Fitting a nanobody to a helix and its neighboring strand

A lone tryptophan sits on a target helix, beside an asparagine and among histidine, isoleucine and leucine side chains. With an adjacent strand and loops, they form the site for this nanobody. The target is a large polyvalent protein associated domain-containing protein, or possibly one domain of it.

Target sequence: MFKIKEITLTRLEGRVGSDCFEPVTVTTFDEAKHILRNWGLTAPEFGYDKVRVEITFEDGFVYMDRYDLKRNDDGDLRKHIWEVCLINSGQLKPEYLTDEEYEDYLKNIRCKDWRRFLDRYEI

Starting nanobody: QVQLQESGGGLVQAGGSLRLSCAASGSITDDADWGWYRQAPGKQREFVAISHGNFANYAGSVKGRFTISRDNAKNTVYLQMNSLEPEDTAVYYCNVVDKNKAYWGQGTQVTVSA

Backbone model:
């Protein structure tokens, strides 16, 4: 398994998400958790609730995601990524979808390699 | 109820140093995040630094020049600012995040002249 080299967190401006603030770089999910939790509890003053997440692994692969500070107020980025991977691999149905809606979701996702991602990279 | 009081701001020449302090009154748990933000005129308030336990991290523009530290006995967080640049001119705000609640200081002005 390839280990994490770095995690880069960038706050996105406004509801359109087009502008970026100065990125913050950490090396562990625990460090990221403290930053994301702080940003989430201070977000109402800025109006910025989305974070671009870039995780660079030892082999140079970059995992890219968005973290919603309003939906994920505990800062637990690792849990968020695991949920995304489990949902997209067919192993976890979101509560807000019916069985039929989830089956349709799985048919329409473009990437099918979510199980391989979890086997290859240390999350 | 937690109250935060910043001090140590002022006017300094480019290349100079300042040390900001922020003293907390009230009960702060050992799981708290202590931090610094800043706001320059006409700009949004931006993250500068965070401290939790032995962890510290910084915005990229201040990394290597600024150091956050704490004195738990005095219930105080510090920001040592070295190699100051005119772009560091801002009101600096101390914050604490504890028990899912954010507390803010009133801010202290830092002005860096060319």
């Amino acid at each position: 398994m390839f280990k994490i080299k770095e995690i880069t967190l960038t706050r996105l401006e406004g509801r359109v998400g087009s502008d970026c603030f100065e990125p913050v770089t950490v090396t562990t999910f625990d460090e990221a958790k403290h930053i994301l939790r702080n940003w989430g509890l201070t977000a109402p003053e800025f109006g910025y609730d989305k974070v671009r997440v870039e995780i660079t692994f030892e082999d140079g692969f970059v995992y890219m995601d968005r973290y919603d500070l309003k939906r994920n107020d505990d800062g637990d980025l690792r849990k968020h990524i695991w949920e995304v991977c489990l949902i997209n691999s067919g192993q976890l149905k979101p509560e807000y979808l019916t069985d039929e809606e989830y089956e349709d979701y799985l048919k329409n996702i473009r990437c099918k390699d979510w199980r391989r991602f979890l086997d290859r990279y240390e999350i | 109820q937690v109250q935060l009081q910043e001090s140590g701001g002022g006017l300094v020449q480019a290349g100079g140093s300042l040390r900001l302090s922020c003293a907390a009154s009230g009960s702060i748990t050992d799981d708290a995040d202590w931090g610094w933000y800043r706001q320059a005129p006409g700009k949004q308030r931006e993250f500068v630094a965070i401290s939790h336990g032995n962890f510290a991290n910084y915005a990229g523009s201040v990394k290597g020049r600024f150091t956050i530290s704490r004195d738990n006995a005095k219930n105080t967080v510090y920001l040592q600012m070295n190699s100051l640049e005119p772009e560091d001119t801002a009101v600096y705000y101390c914050n604490v995040v504890d028990k899912n609640k954010a507390y803010w200081g009133q801010g202290t002005q830092v002005t860096v002249s060319a």

All structures and effects here come from computation, not experiment. Residues are numbered sequentially along each chain, without an antibody numbering scheme. Every substitution is in the nanobody, and each variant is built on and compared with the current lead, the best design so far.

At the outset, the nanobody's Ile50, His52 and Phe55 in CDR2 meet the helix around target His34. Framework Tyr37 hydrogen bonds to target Asn38 and Thr42, while framework Phe47 rests against target Val24 and Trp39.

What does Asp33 to Ser do in CDR1? Prediction: the substitution is neutral, and the lead stays. Aspartate hydrogen bonds to target His34, whereas serine bonds to target Asn38, and a backbone bond from the nanobody's Ser61 to target Glu22 disappears. The charge seems dispensable.

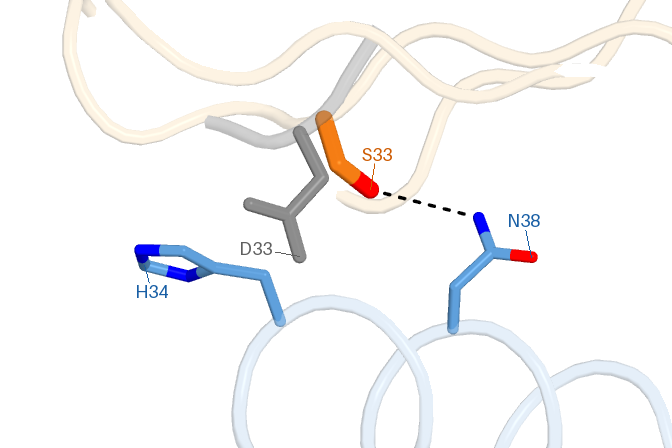
Asp33 to Ser near target His34 and Asn38, with the old side chain gray, the new one orange and the target blue. Only one of the repeated predictions is pictured each time, with dashes for its possible hydrogen bonds; the text follows the consensus of the predictions, so the two can differ.

How about Tyr58 to Phe in CDR2 with Val97 to Glu in CDR3? Prediction: the pair is unfavorable and is dropped. Tyr58 only brushes target Val24, while Val97 packs against target Asn38 and Leu41. The variant has no reliable pose. A charge beside leucine may be costly, but either substitution could be responsible.

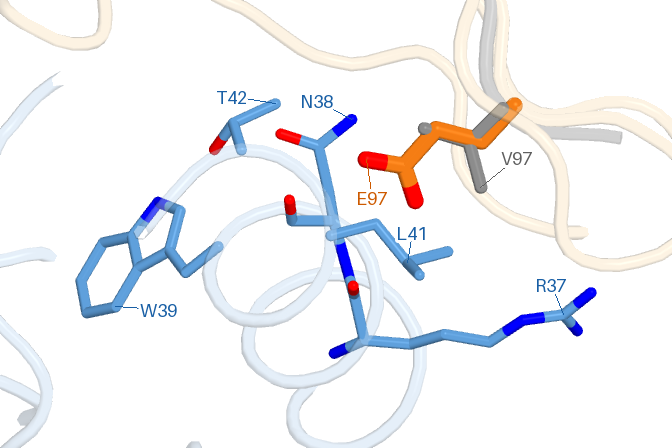
Val97 to Glu, overlaid on the lead's pose, near target Asn38 and Leu41.

And Val97 to Lys alone? Prediction: affinity falls. No dependable binding geometry emerges. A long, charged side chain probably fits poorly where compact valine meets target Asn38 and Leu41, so valine stays.

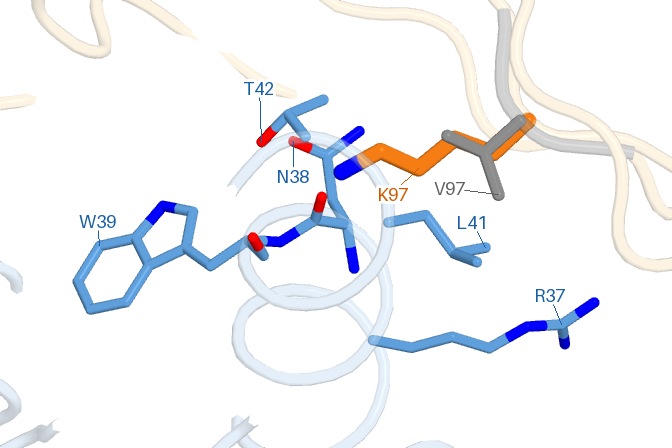
Val97 to Lys, overlaid on the lead's pose, near target Asn38 and Leu41.

What follows from Asp31 to Phe in CDR1? Prediction: this destabilizes the complex, and aspartate is kept. Asp31 forms a salt bridge with target Arg37, which phenylalanine cannot reproduce. That loss is a plausible cause, though the variant's placement is uncertain.

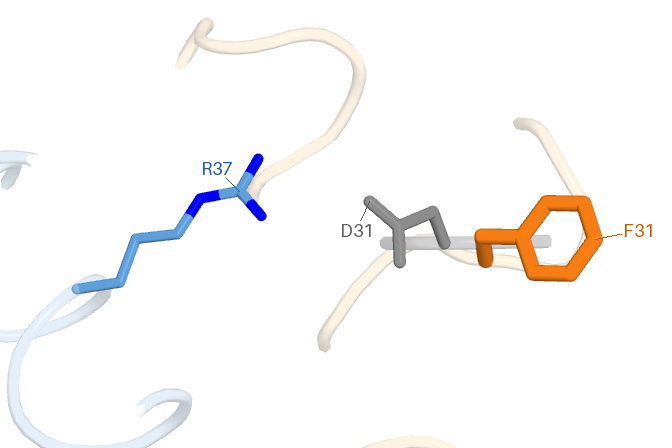
Asp31 to Phe, overlaid on the lead's pose, beside target Arg37.

What about Asn95 to Asp in CDR3? Prediction: the change is deleterious and is discarded. Asn95 lies just within reach of target Asn38 and Thr42. Aspartate keeps the shape but swaps a hydrogen bond donor for a charge, which may suit these neutral neighbors poorly. No trustworthy pose is available to check.

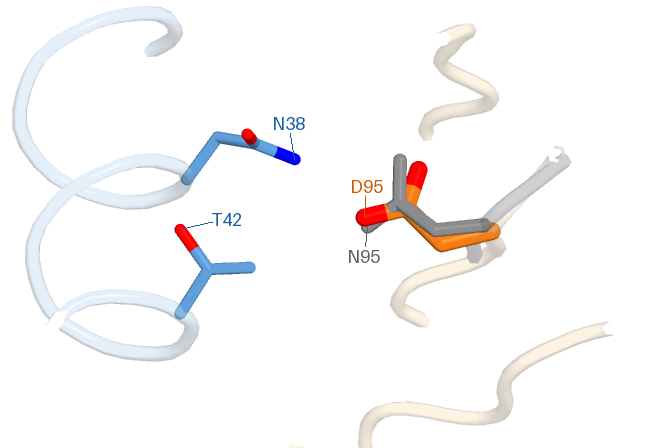
Asn95 to Asp, overlaid on the lead's pose, near target Asn38 and Thr42.

How does Asn100 to Ile fare in CDR3? Prediction: it is harmful, so the lead is unchanged. Asn100 merely grazes target Arg37 and Leu41, and the variant cannot be placed with confidence. Such light contacts do not explain the loss.

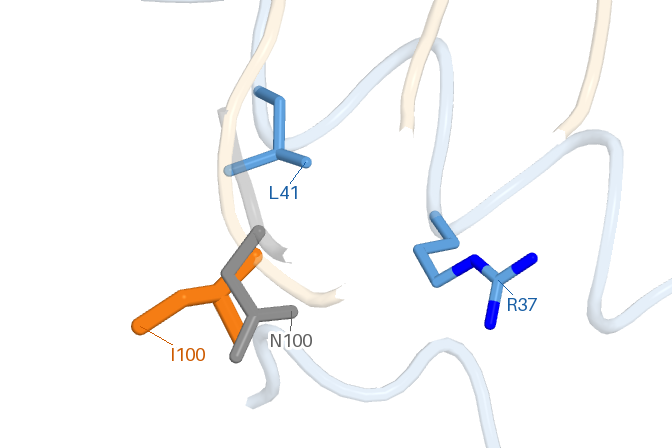
Asn100 to Ile near target Arg37 and Leu41.

What happens with Asp33 to His? Prediction: affinity drops, and Asp33 remains. The pose is unreliable, but an imidazole ring may be too bulky where aspartate bonds to target His34 and small serine is tolerated.

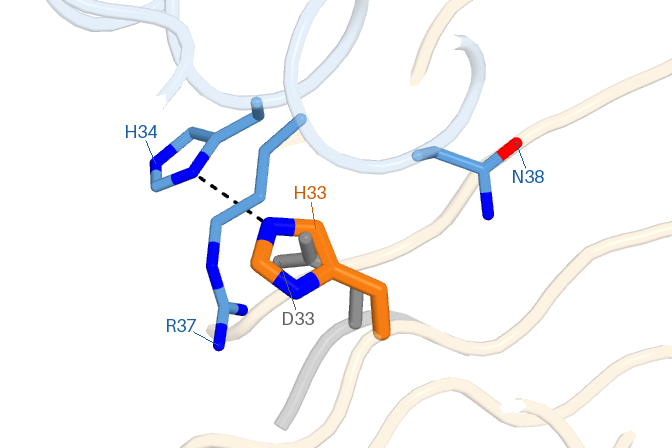
Asp33 to His near target His34, Arg37 and Asn38.

Does Ala59 to Thr in CDR2 matter? Prediction: it is beneficial, and this variant becomes the current lead. Threonine adds a hydroxyl and a methyl group, yet like alanine it only skims target Glu22 and Val24. The contacts leave the gain unexplained.

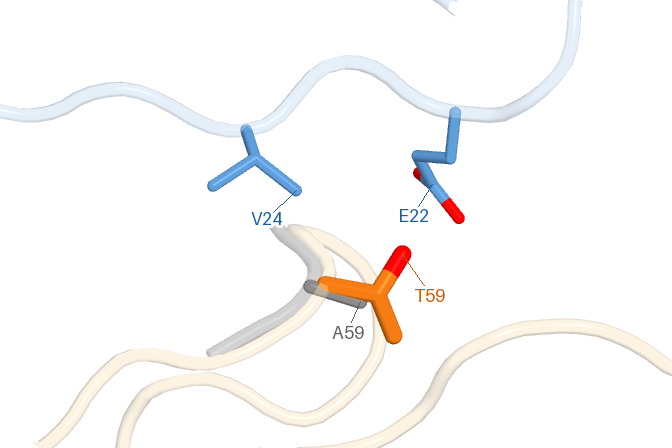
Ala59 to Thr near target Glu22 and Val24.

What of Asp33 to Glu? Prediction: it is strongly deleterious and is set aside. In the current lead, Asp33 forms a salt bridge with target Arg37. Glutamate keeps the charge but adds a carbon, and yields no credible pose. Taken with serine and histidine, this suggests that shortness matters more than charge here.

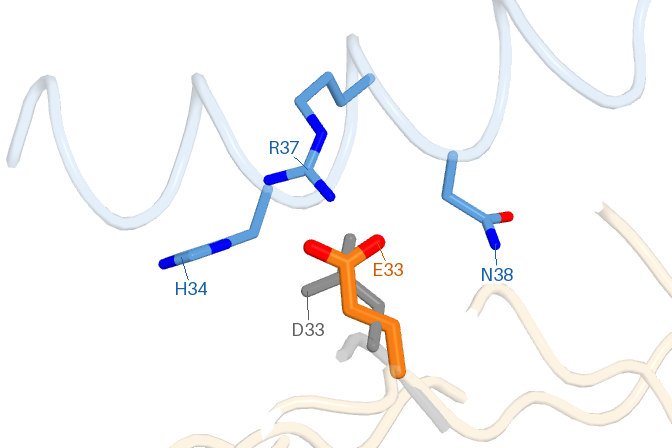
Asp33 to Glu near target His34, Arg37 and Asn38.

What comes of Ile50 to Leu in CDR2 with Ala102 to Leu in CDR3? Prediction: together they stabilize the complex, and both enter the lead. Leu50 meets the same target residues as isoleucine: His34, Ile35 and Asn38. Leu102 extends alanine's contact with target Leu41 to Thr42, while the nanobody's Tyr37 loses its hydrogen bond to that threonine. Fuller nonpolar packing may help, but this variant cannot divide the credit.

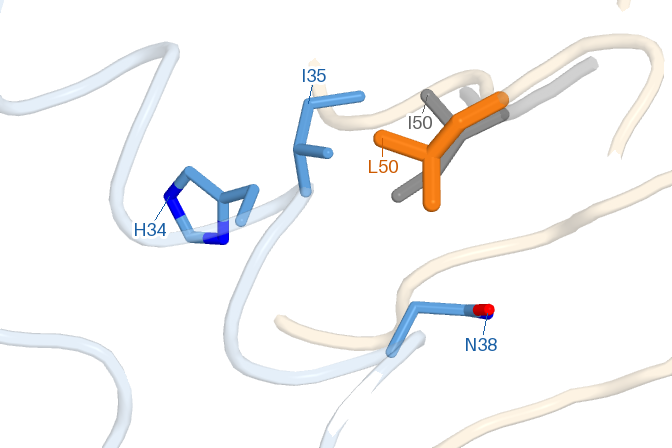
Ile50 to Leu against target His34, Ile35 and Asn38.

How do Leu50 to Tyr and Tyr58 to His fare together? Prediction: affinity falls sharply, and neither is kept. Leu50 lies against the target helix, whereas Tyr58 hardly reaches target Pro23 and Val24. Crowding by the new tyrosine is plausible, but the pose is uncertain and the two effects are inseparable.

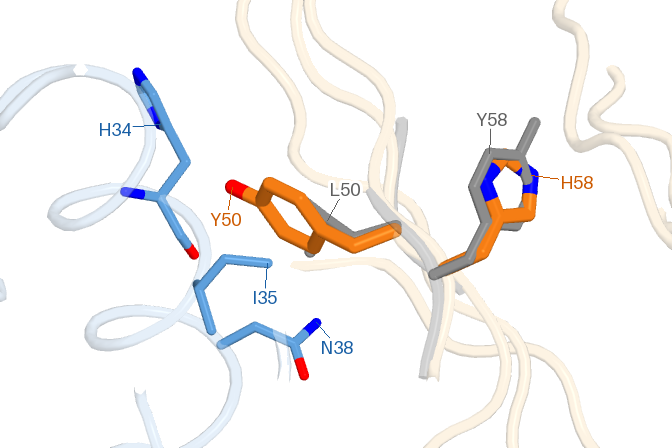
Leu50 to Tyr with Tyr58 to His, overlaid on the lead's pose, with target His34, Ile35 and Asn38.

And Leu50 to Val? Prediction: this is very unfavorable, so leucine stays. Valine is shorter and branches next to the backbone, which may spoil the fit against target His34, Ile35 and Asn38. The model offers no firm pose.

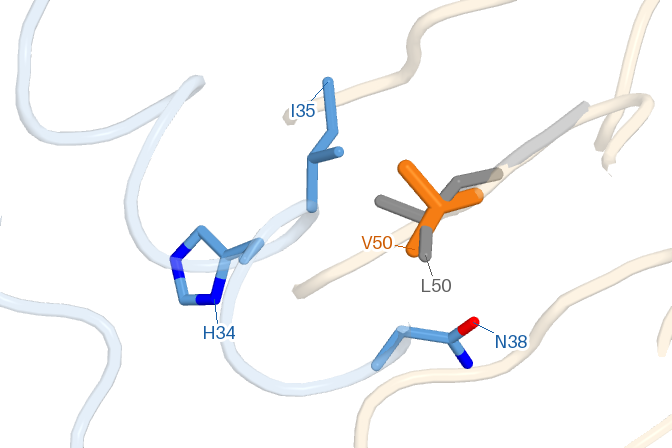
Leu50 to Val near target His34, Ile35 and Asn38.

What about Leu50 to Ile with Phe55 to Tyr? Prediction: the combination is very harmful and is dropped. It alters branching against the target helix and adds a hydroxyl to a ring that rests on target Glu31. The pose is undetermined, and either change could be at fault.

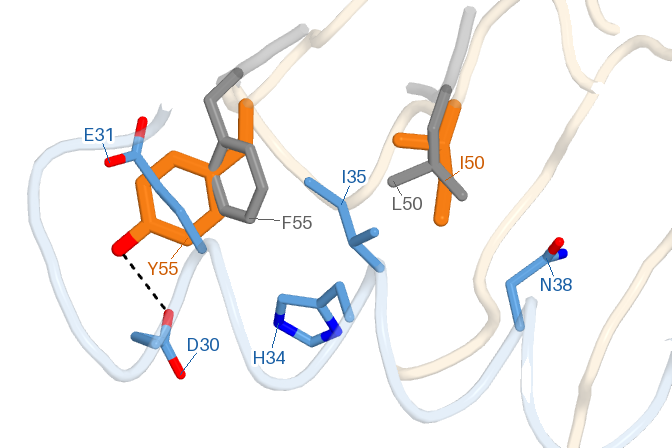
Leu50 to Ile with Phe55 to Tyr, near target Asp30, Glu31, His34, Ile35 and Asn38.

What does Leu50 to Ile do by itself? Prediction: it strongly destabilizes the complex, and Leu50 is retained. Isoleucine still packs against target His34, Ile35 and Asn38, and the nanobody's Tyr37 even regains its bond to target Thr42. The contacts do not account for the loss, but leucine's shape evidently matters, at least with Leu102 present. The previous variant's decline therefore need not involve Tyr55.

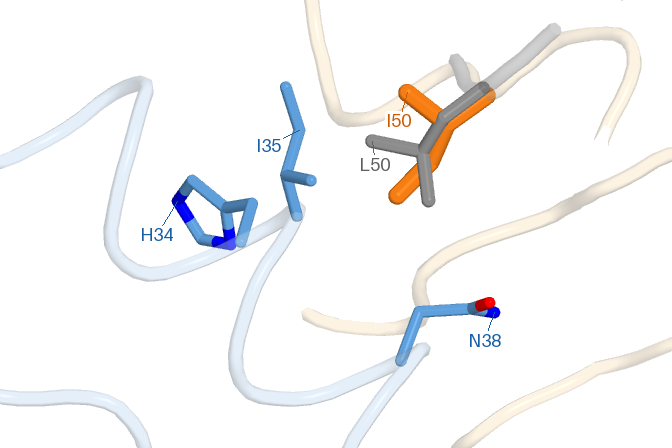
Leu50 to Ile against target His34, Ile35 and Asn38.

How does Leu102 to Asp play out? Prediction: it is highly unfavorable, and the lead stands. Leucine covers target Leu41 and Thr42. Aspartate would put a charge on that patch, near target Glu45, which may explain the result, although no convincing pose emerges.

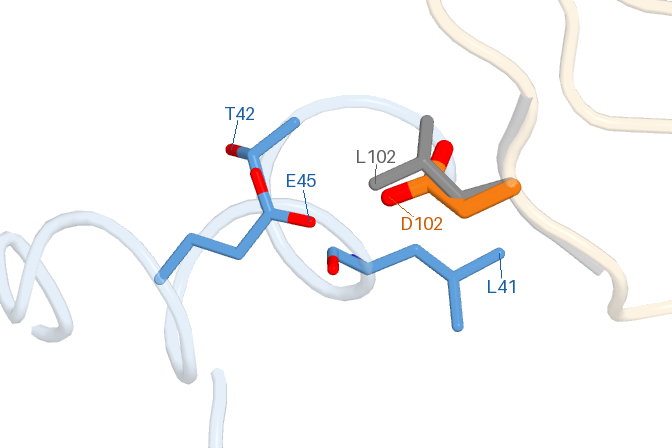
Leu102 to Asp, overlaid on the lead's pose, near target Leu41, Thr42 and Glu45.

What is the effect of Asn57 to Ala in CDR2? Prediction: affinity rises, making this the current lead. Asparagine packs against target Ile35, while alanine only lightly touches it and target Val24 and Val26. The nanobody's Thr59 gains a hydrogen bond to the backbone of target Glu22. Removing an amide from these nonpolar surroundings may let the surfaces settle together.

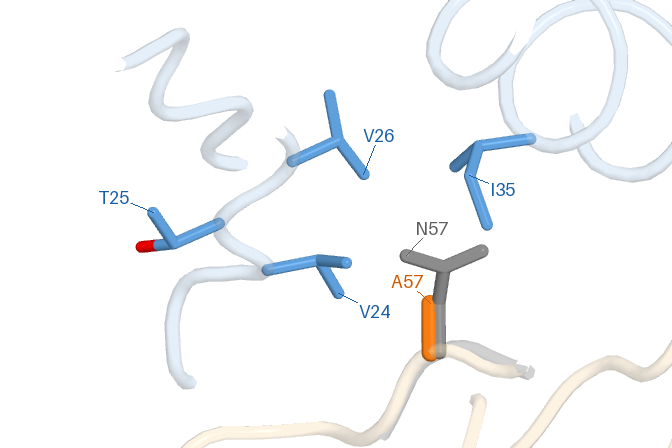
Asn57 to Ala near target Val24, Thr25, Val26 and Ile35.

What about Val97 to Ser with Leu102 to Gln? Prediction: the pair is harmless, but does not displace the lead. Ser97 trades packing against target Asn38 and Leu41 for a hydrogen bond to Asn38. Gln102 keeps leucine's contacts and bonds to the backbone of target Leu41. Elsewhere, the nanobody gains some packing but its His52 loses a bond to target His34. These gains and losses may cancel.

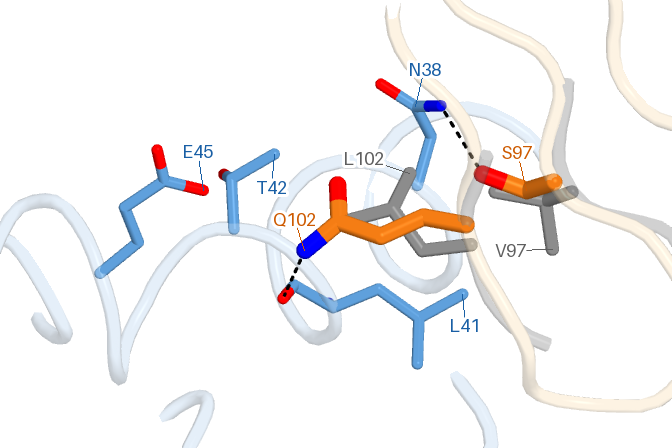
Val97 to Ser with Leu102 to Gln, near target Asn38, Leu41, Thr42 and Glu45.

How does Phe55 to Gln compare? Prediction: affinity is about level, and phenylalanine stays. The ring packs against target Val26, Glu31 and Ile35. Glutamine keeps only Glu31 but hydrogen bonds to target Asp30. The nanobody's Ala57 and Gln44 pick up packing on target Ile35 and Phe21, respectively, while its Thr59 loses the backbone bond. An aromatic ring appears optional.

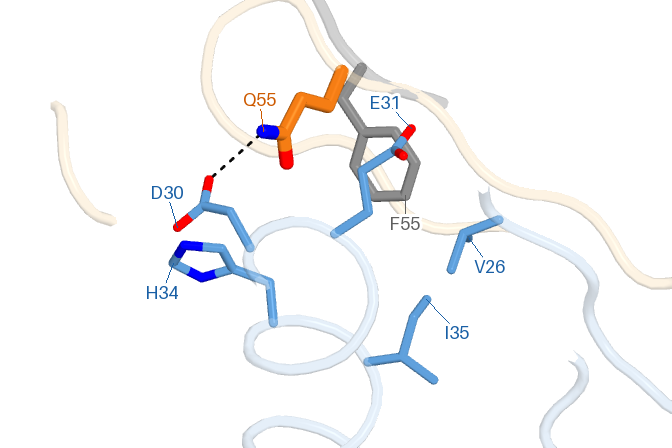
Phe55 to Gln near target Val26, Asp30, Glu31 and Ile35.

And Asn100 to Tyr? Prediction: it is neutral and is not adopted. Asparagine grazes target Leu41, and tyrosine grazes both Leu41 and target Asp74. Bulk alone therefore seems unlikely to explain isoleucine's result in the earlier lead.

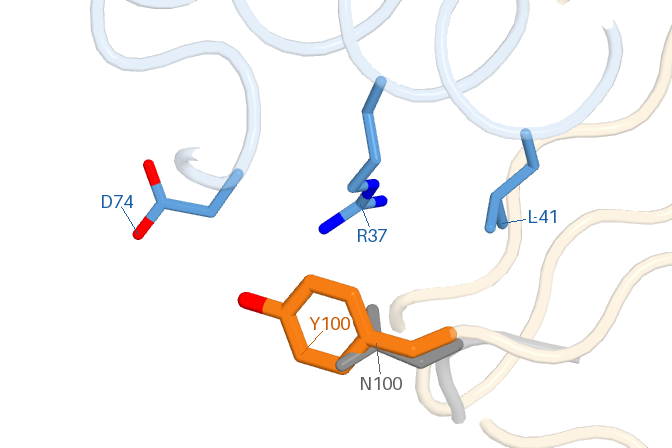
Asn100 to Tyr near target Arg37, Leu41 and Asp74.

The best design overall carries Ile50 to Leu, Asn57 to Ala, Ala59 to Thr and Ala102 to Leu. It is computed to be far more favorable than the start, with a confidently modelled interface.

Final nanobody: QVQLQESGGGLVQAGGSLRLSCAASGSITDDADWGWYRQAPGKQREFVALSHGNFAAYTGSVKGRFTISRDNAKNTVYLQMNSLEPEDTAVYYCNVVDKNKLYWGQGTQVTVSA

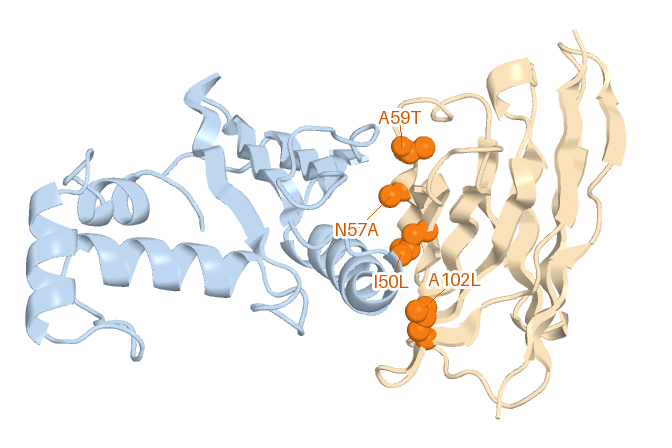
The final complex, with the target pale blue, the nanobody pale orange and the substituted side chains as orange spheres.

For this target, the predictions favor compact packing along the helix. The clearest preference is leucine at nanobody position 50, against target His34, Ile35 and Asn38. Uncharged side chains suit positions 97 and 102 around target Leu41: valine and leucine, or serine and glutamine as a pair. Near the strand, alanine is favored at 57 and threonine at 59. Position 33 prefers a short polar residue, Asp31 and Asn95 are best kept, and 55 accepts phenylalanine or glutamine.

The nanobody's framework also carries the modelled interface, with Tyr37 bonding to target Asn38, Phe47 against target Val24 and Trp39, and Trp104 against target Thr42 and Phe46, though these positions are untested. The predictions argue against isoleucine or valine at 50, longer side chains at 33, isoleucine at 100, and the charges tried at 95, 97 and 102.